Substitutions in a minibinder against a bacterial DUF3795 domain-containing protein

The target is a bacterial DUF3795 domain-containing protein: MAKNIACCGLDCDECLAYKATVSNSDELRKQTADQWSKMFNGNIEPETINCLGCKSEVLFSHCNVCEIRKCSLDKGLDNCGKCSQFSCETVEGVLQHAPEARVNLERIKNFQ

The starting design is a 78-residue minibinder: SALTRMQFREMRRMAIMAEAIAGGDYREVQKNIVDQIAEMADERYADDVQRLRDMLERGDPSEDIHTELVRLLDRLIN

Modelled complex:
Amino acid sequence: MAKNIACCGLDCDECLAYKATVSNSDELRKQTADQWSKMFNGNIEPETINCLGCKSEVLFSHCNVCEIRKCSLDKGLDNCGKCSQFSCETVEGVLQHAPEARVNLERIKNFQ
Amino acid sequence: SALTRMQFREMRRMAIMAEAIAGGDYREVQKNIVDQIAEMADERYADDVQRLRDMLERGDPSEDIHTELVRLLDRLIN
Repeated sequence: MAKNIACCGLDCDECLAYKATVSNSDELRKQTADQWSKMFNGNIEPETINCLGCKSEVLFSHCNVCEIRKCSLDKGLDNCGKCSQFSCETVEGVLQHAPEARVNLERIKNFQ
Repeated sequence: SALTRMQFREMRRMAIMAEAIAGGDYREVQKNIVDQIAEMADERYADDVQRLRDMLERGDPSEDIHTELVRLLDRLIN
């Protein structure tokens, strides 16, 4: 069972920003920033590659605008697996293409 | 290589997050990812890359492009 999941069910242990932050790896920050800059055609600085999870105060900038995270936190939930309206249209934007995230959230839903 | 697979895995994760987060037209991000795949992937995937480029060029729905992009990335990772 994945134990470090985001509000949307994705595994934070697989996230390069999370990995770079917990290991304090400047090399991984540089690799991540380079790749993300190419994908978004931008100039992401390595020192901004920080994230300690959806409930933390340390977040990469895109996490601050994530509708799934905002909804989950506004309802006081650790993740969408604890939501009585699981799985809504908003979280299905992730789950339809990330079966591993769906498995994670369904396990949490069923385990409570 | 291990590095190349890591980069494809990250492309997949970011494609999913871009679709989920930005509630708009992601065609520029999709194009940038397809261009990176074209530069990095073995030539045996050239037809798959061209199919995605054709979808982008003709303006197919972003959700359909996203589905095919993630399918290609899953193959590249494995």

All structures here, and the effects of every sequence change, are computed predictions rather than measurements.

The first candidate, H66L in binder helix 4, brings a large predicted gain over the start. Histidine and leucine both rest against target H97, so this position keeps its partner. The new contacts are in helix 1, where binder M17 reaches target C8 and V94, and binder A20 forms a backbone-to-backbone hydrogen bond with target E67. Replacing the histidine may let that helix settle more closely onto the target. H66L is carried forward as the baseline.

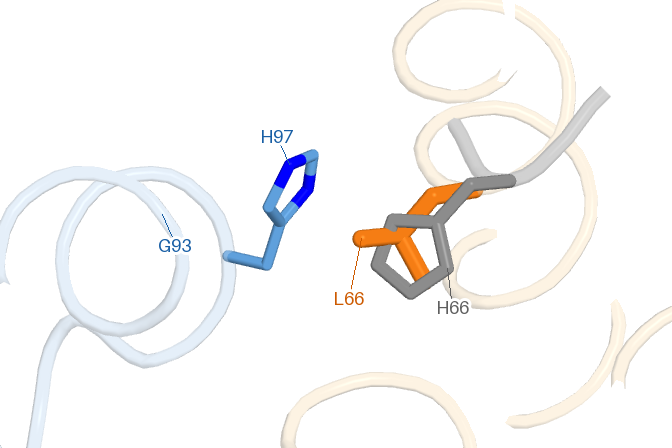
H66L, with the old side chain in gray, the new one in orange, and target G93 and H97 in blue. Here and below, any dashes link polar atoms that lie close in one sampled model; the text counts only contacts that most of the models share.

V29F, in helix 2, comes out behind the baseline in the prediction. The valine touches target F40, and the phenylalanine touches target M39 as well, but binder I21 loses contact with target H62. The bulky ring may gain its extra contact by disturbing the fit nearby.

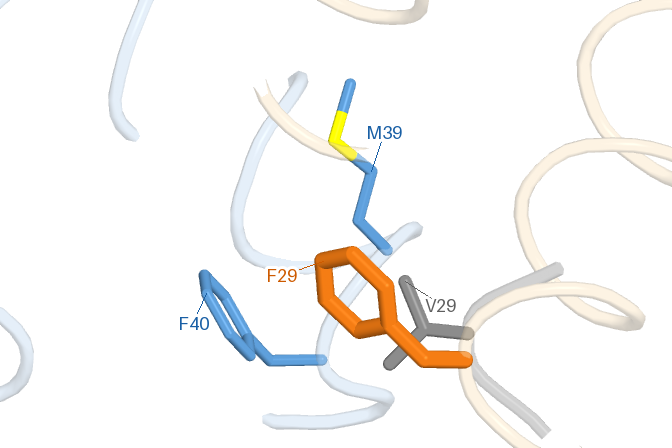
V29F beside target M39 and F40.

L3H/I16V/E63A is expected to be a weaker binder. In helix 1, position 3 gives up a glancing contact with target Q31, while the smaller valine at 16 still meets target V94 and H97. In helix 4, alanine cannot make the hydrogen bond that binder E63 makes to target H97. The salt bridge between binder R12 and target E100 also disappears. Any of the three substitutions could contribute.

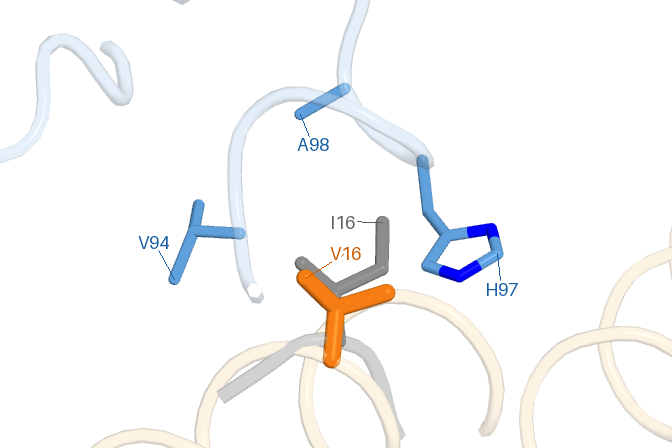
I16V with target V94, H97 and A98.

E10N/I21L/Q36M is predicted to be about level with the baseline and is not kept. Asparagine at 10 preserves the glutamate's hydrogen bond to target W36 and adds one to target Q35. Leucine at 21, also in helix 1, stays against target H62 and C66 but leaves target F40. Methionine at 36, in helix 2, extends that position's contact from target K38 to target Q35 and M39. These shifts may offset one another, or each may matter little.

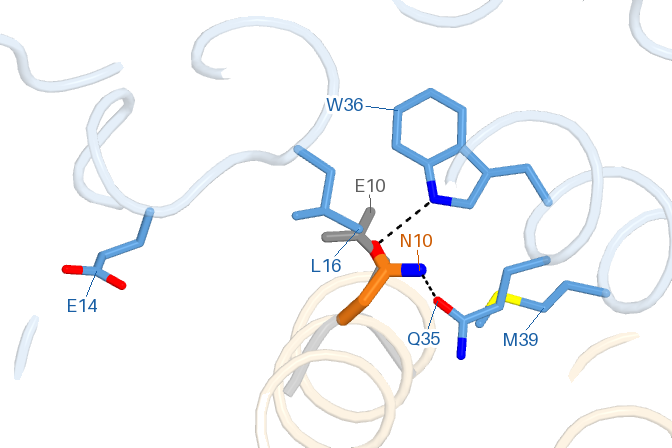
E10N among target E14, L16, Q35, W36 and M39.

L3N alone leaves the prediction essentially unchanged. Where the leucine only grazes target Q31, the asparagine's amide forms a hydrogen bond to it. A bond near the edge of an interface often earns little, because both partners could otherwise bond to water, and that may apply here. The baseline keeps its leucine.

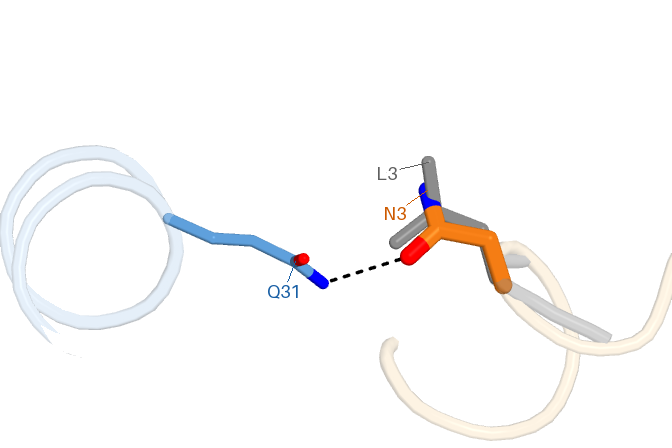
L3N beside target Q31.

L66E also comes out about even in the prediction, and leucine stays. The glutamate lies against target H97 as the leucine does, although binder R12 loses its salt bridge to target E100. Since a charged side chain does about as well as a hydrophobic one, the predicted gain from H66L probably owes more to removing histidine than to adding hydrophobic surface.

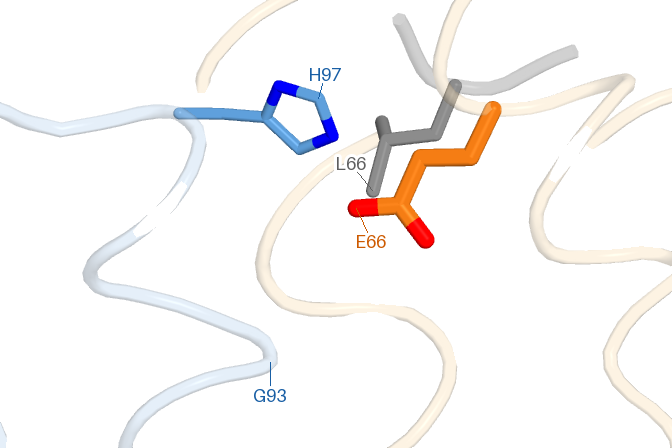
L66E with target G93 and H97.

R13D/I21L/E63R gives a predicted loss. Binder R13, in helix 1, lies along target L10 and C15 and hydrogen-bonds to the backbone of target D11. Aspartate keeps only the contact with target L10 and puts a negative charge near target E100, where repulsion is likely. Arginine at 63 loses the bond to target H97, and leucine at 21 trades target F40 and H62 for target E67. The cost cannot be assigned to a single substitution.

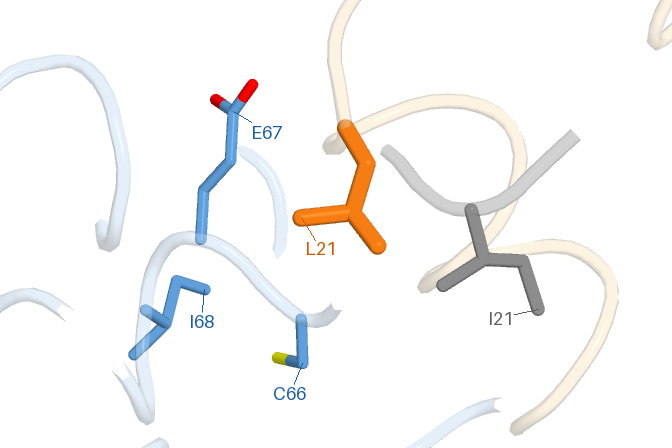
I21L near target C66, E67 and I68, with the old binder laid onto the new pose.

With L3A/R13A/I33R, the predicted loss is large. The binder cannot be placed reliably on the target, so only the old contacts offer clues. Alanine at 13 removes the side chain that reaches target L10, D11 and C15, and arginine at 33, in helix 2, brings a charge to where isoleucine meets the hydrophobic target M39. Either seems a likelier cause than the change at the lightly engaged position 3.

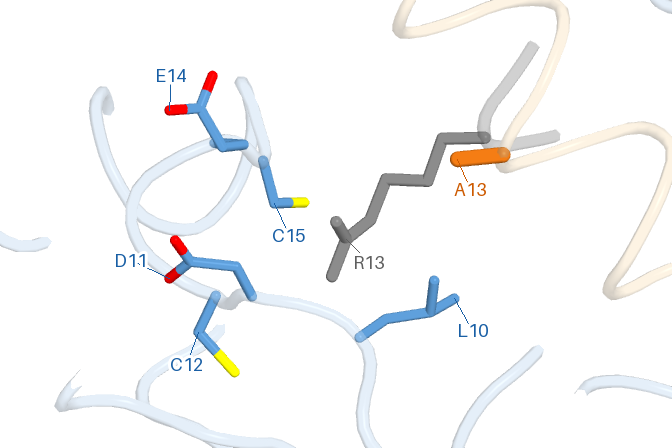
R13A with target L10, D11, C12, E14 and C15.

E19D, in helix 1, makes no appreciable difference to the prediction and is set aside. The glutamate only brushes target E67, and the shorter aspartate has no lasting contact. Shortening a side chain this peripheral, while keeping its charge, appears to matter little.

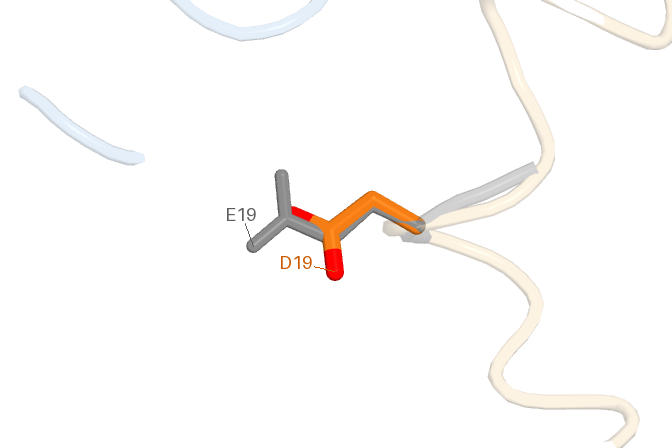
E19D, with no target residue close enough to be drawn.

E63F comes out behind in the prediction. The phenylalanine sits against target Q96 and H97 but cannot reproduce the glutamate's hydrogen bond to that histidine. Binder T67 bonds to it instead, while binder M17 leaves target V94 and binder I21 leaves target F40 and C66. The ring's contacts apparently fail to make up for the original bond and the lost packing.

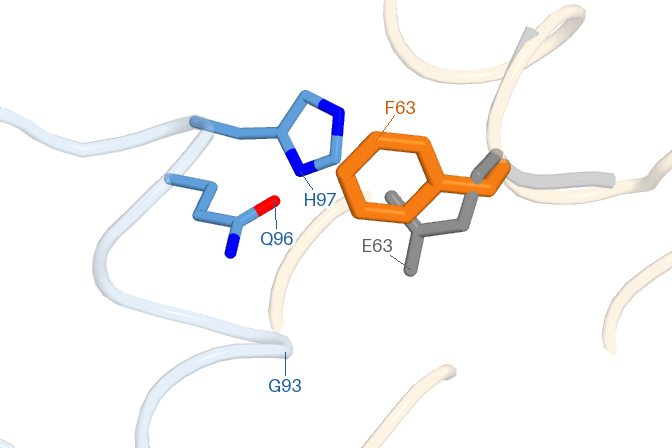
E63F near target G93, Q96 and H97.

V70I, in helix 4, is expected to bind about as well as the baseline. The extra carbon turns a marginal touch on target H97 into a steady contact, while the salt bridge from binder R12 to target E100 drops out. The exchange shows no net benefit, and valine remains.

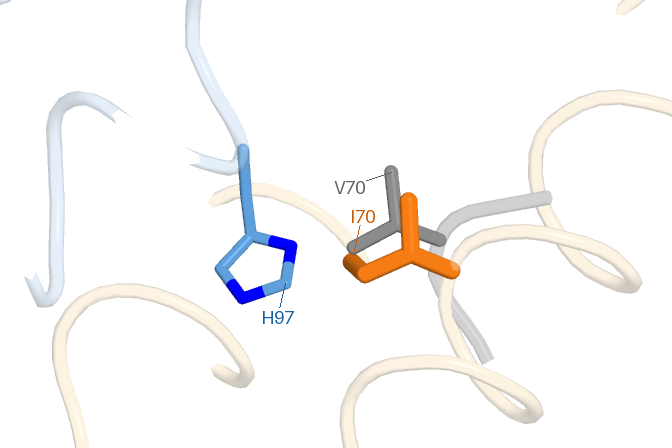
V70I beside target H97.

L3N/E10Q/S62N comes out ahead in the prediction. Binder N3 again hydrogen-bonds to target Q31. Glutamine at 10 still lies against target L16, Q35 and W36, but its hydrogen bond moves from target W36 to the backbone of target L16. Unlike a charged glutamate, an amide can donate a hydrogen bond, and it is less costly to bury beside hydrophobic residues. Position 62, in helix 4, has no stable target contact before or after. Since L3N alone is neutral, E10Q is a plausible contributor, but no candidate isolates it. All three substitutions join H66L in the baseline.

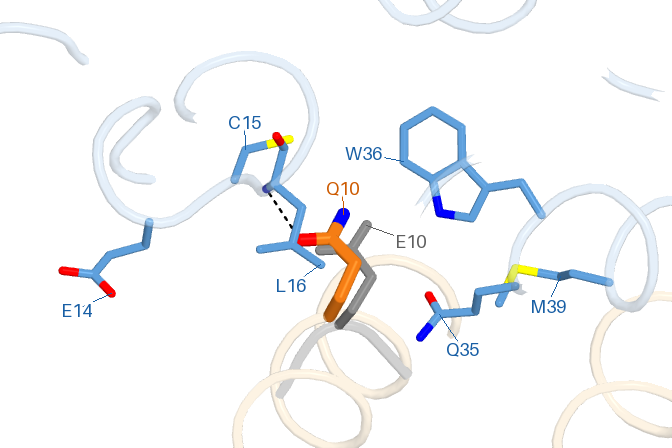
E10Q among target E14, C15, L16, Q35, W36 and M39.

Against this baseline, R13S/A20N/E39W shows a predicted loss. Serine at 13 just reaches target L10 and gives up the arginine's contacts with target D11 and C15. Tryptophan at 39, in helix 2, removes a salt bridge to target K38 and finds no steady partner. Asparagine at 20 retains the alanine's backbone bond to target E67 and its contact with target I68, so the contacts point more toward the other two substitutions.

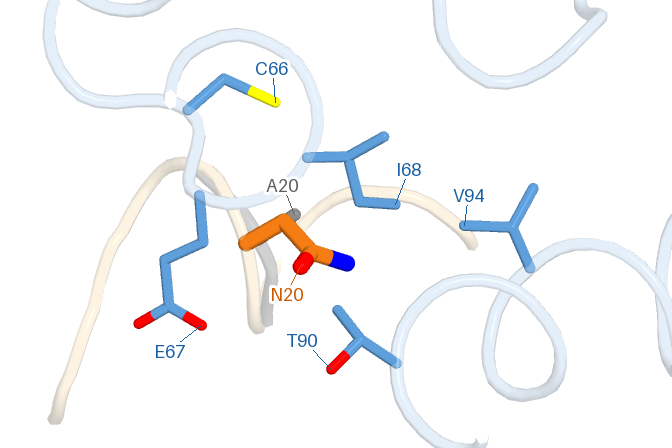
A20N with target C66, E67, I68, T90 and V94.

N3E/V29L/Q36L is expected to be a much weaker binder. Glutamate at 3 still bonds to target Q31, and leucine at 29 still meets target M39 and F40. The clearest change is at 36, where the baseline's glutamine touches target Q35 and K38 and hydrogen-bonds to the backbone of target Q35. Leucine keeps only the contact with target K38. That change and the added bulk at 29 may both matter, though the contacts do not fully explain so large a drop.

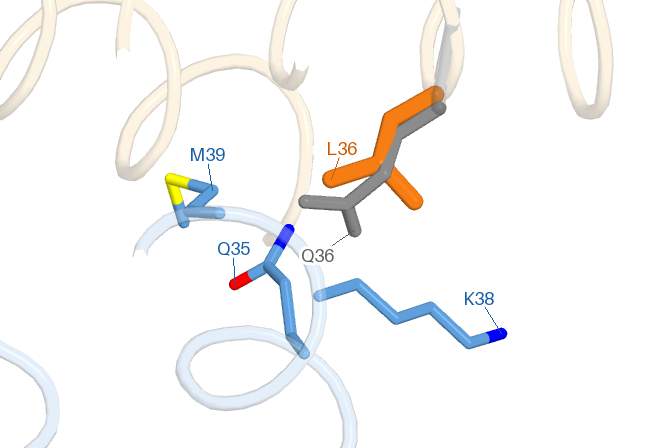
Q36L beside target Q35, K38 and M39.

The charge reversal E63K produces a predicted loss. Lysine only skims target Q96 and H97, and the glutamate's hydrogen bond to the histidine is gone. Alanine, arginine, phenylalanine and lysine at 63 all lose this bond and all appear in candidates that fall behind, the latter two as single substitutions. The pattern suggests that this position needs a hydrogen-bond acceptor.

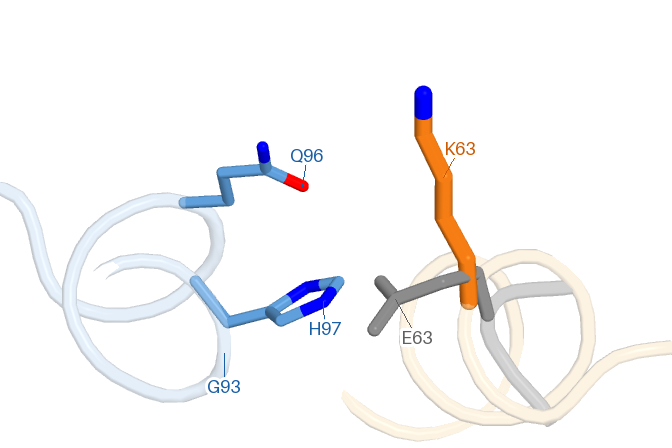
E63K near target G93, Q96 and H97.

Q36E falls behind the baseline in the prediction. Glutamate has almost the shape of glutamine, yet it keeps only the contact with target K38 and forms no salt bridge there. It lacks the amide hydrogens needed to bond to a backbone carbonyl, which may be why it lets go of target Q35. A nearby lysine does not guarantee that an acid will help.

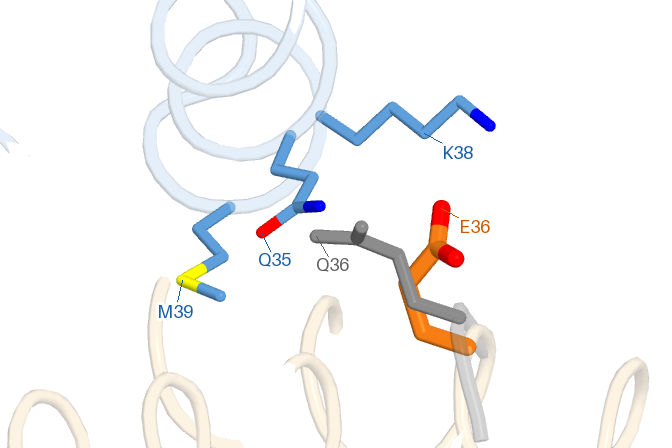
Q36E with target Q35, K38 and M39.

For R13H, the predicted loss is large. Histidine still touches target L10 and C15 but does not make the hydrogen bond to the backbone of target D11, and binder M6 comes away from target L16 and L28. This single substitution isolates the importance of position 13. Arginine's long reach and hydrogen-bond-donating tip probably anchor helix 1, which also fits the predicted losses of the candidates with aspartate, alanine or serine here.

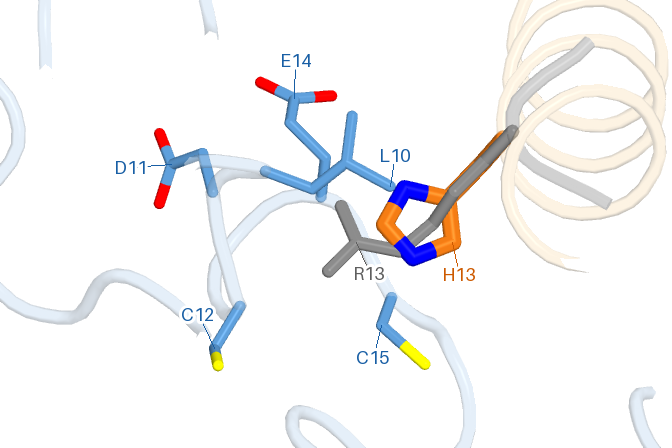
R13H with target L10, D11, C12, E14 and C15.

Q36I is expected to be a weaker binder than the baseline. Isoleucine rests against target K38 and M39 but loses both the contact and the hydrogen bond with target Q35, and binder N3 loses its bond to target Q31. Leucine, glutamate and isoleucine at 36 all leave target Q35, whereas methionine, tolerated in a combination on the earlier baseline, touches it. Reaching that residue may therefore be what counts.

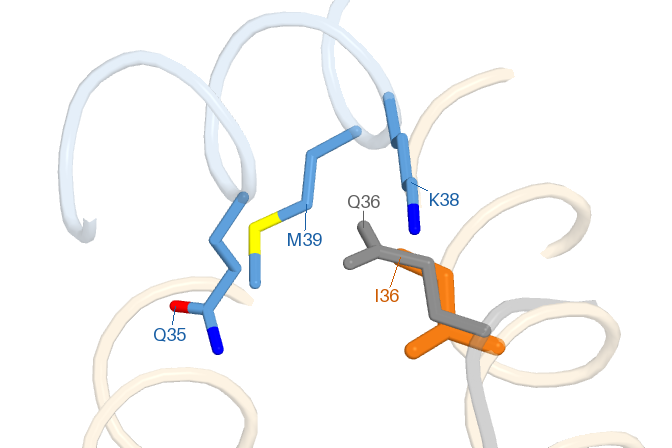
Q36I beside target Q35, K38 and M39.

The best design overall is L3N/E10Q/S62N/H66L, a large predicted gain over the start: SANTRMQFRQMRRMAIMAEAIAGGDYREVQKNIVDQIAEMADERYADDVQRLRDMLERGDPNEDILTELVRLLDRLIN

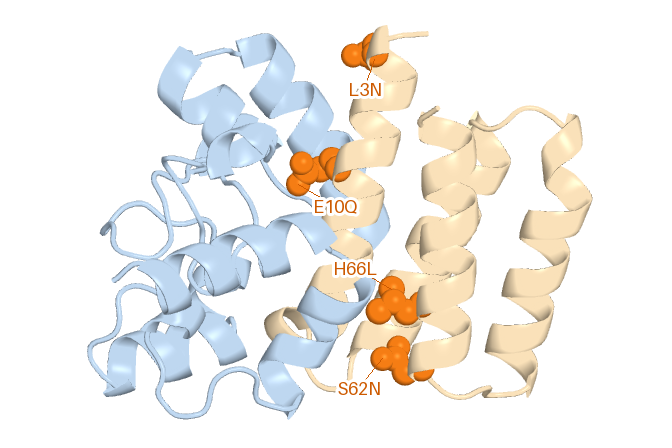
The whole final complex, with the target in pale blue, the binder in pale orange, and the side chains that differ from the start as orange spheres.

The predictions favor a binder that surrounds hydrophobic packing with well-placed hydrogen bonds. Helix 1 carries much of the interface, with binder M14, I16, M17 and I21 covering a surface that includes target L10, W36, M39, F40 and V94, although none of these binder positions is varied alone. The clearest preference is for arginine at 13, reaching the backbone of target D11. Glutamine at 10 is favored as part of a combination with asparagines at 3 and 62.

In helix 2, the predictions favor a compact valine at 29 against target M39 and F40, and glutamine at 36 to engage target Q35. Isoleucine at 33 and glutamate at 39 look worth keeping, on the evidence of combined substitutions only. In helix 4, target H97 is best met by glutamate at 63, with leucine or glutamate in place of histidine at 66. The predictions argue against shorter side chains at 13, an aromatic ring at 29, acidic or branched hydrophobic residues at 36, and any replacement at 63 that gives up the hydrogen bond to target H97.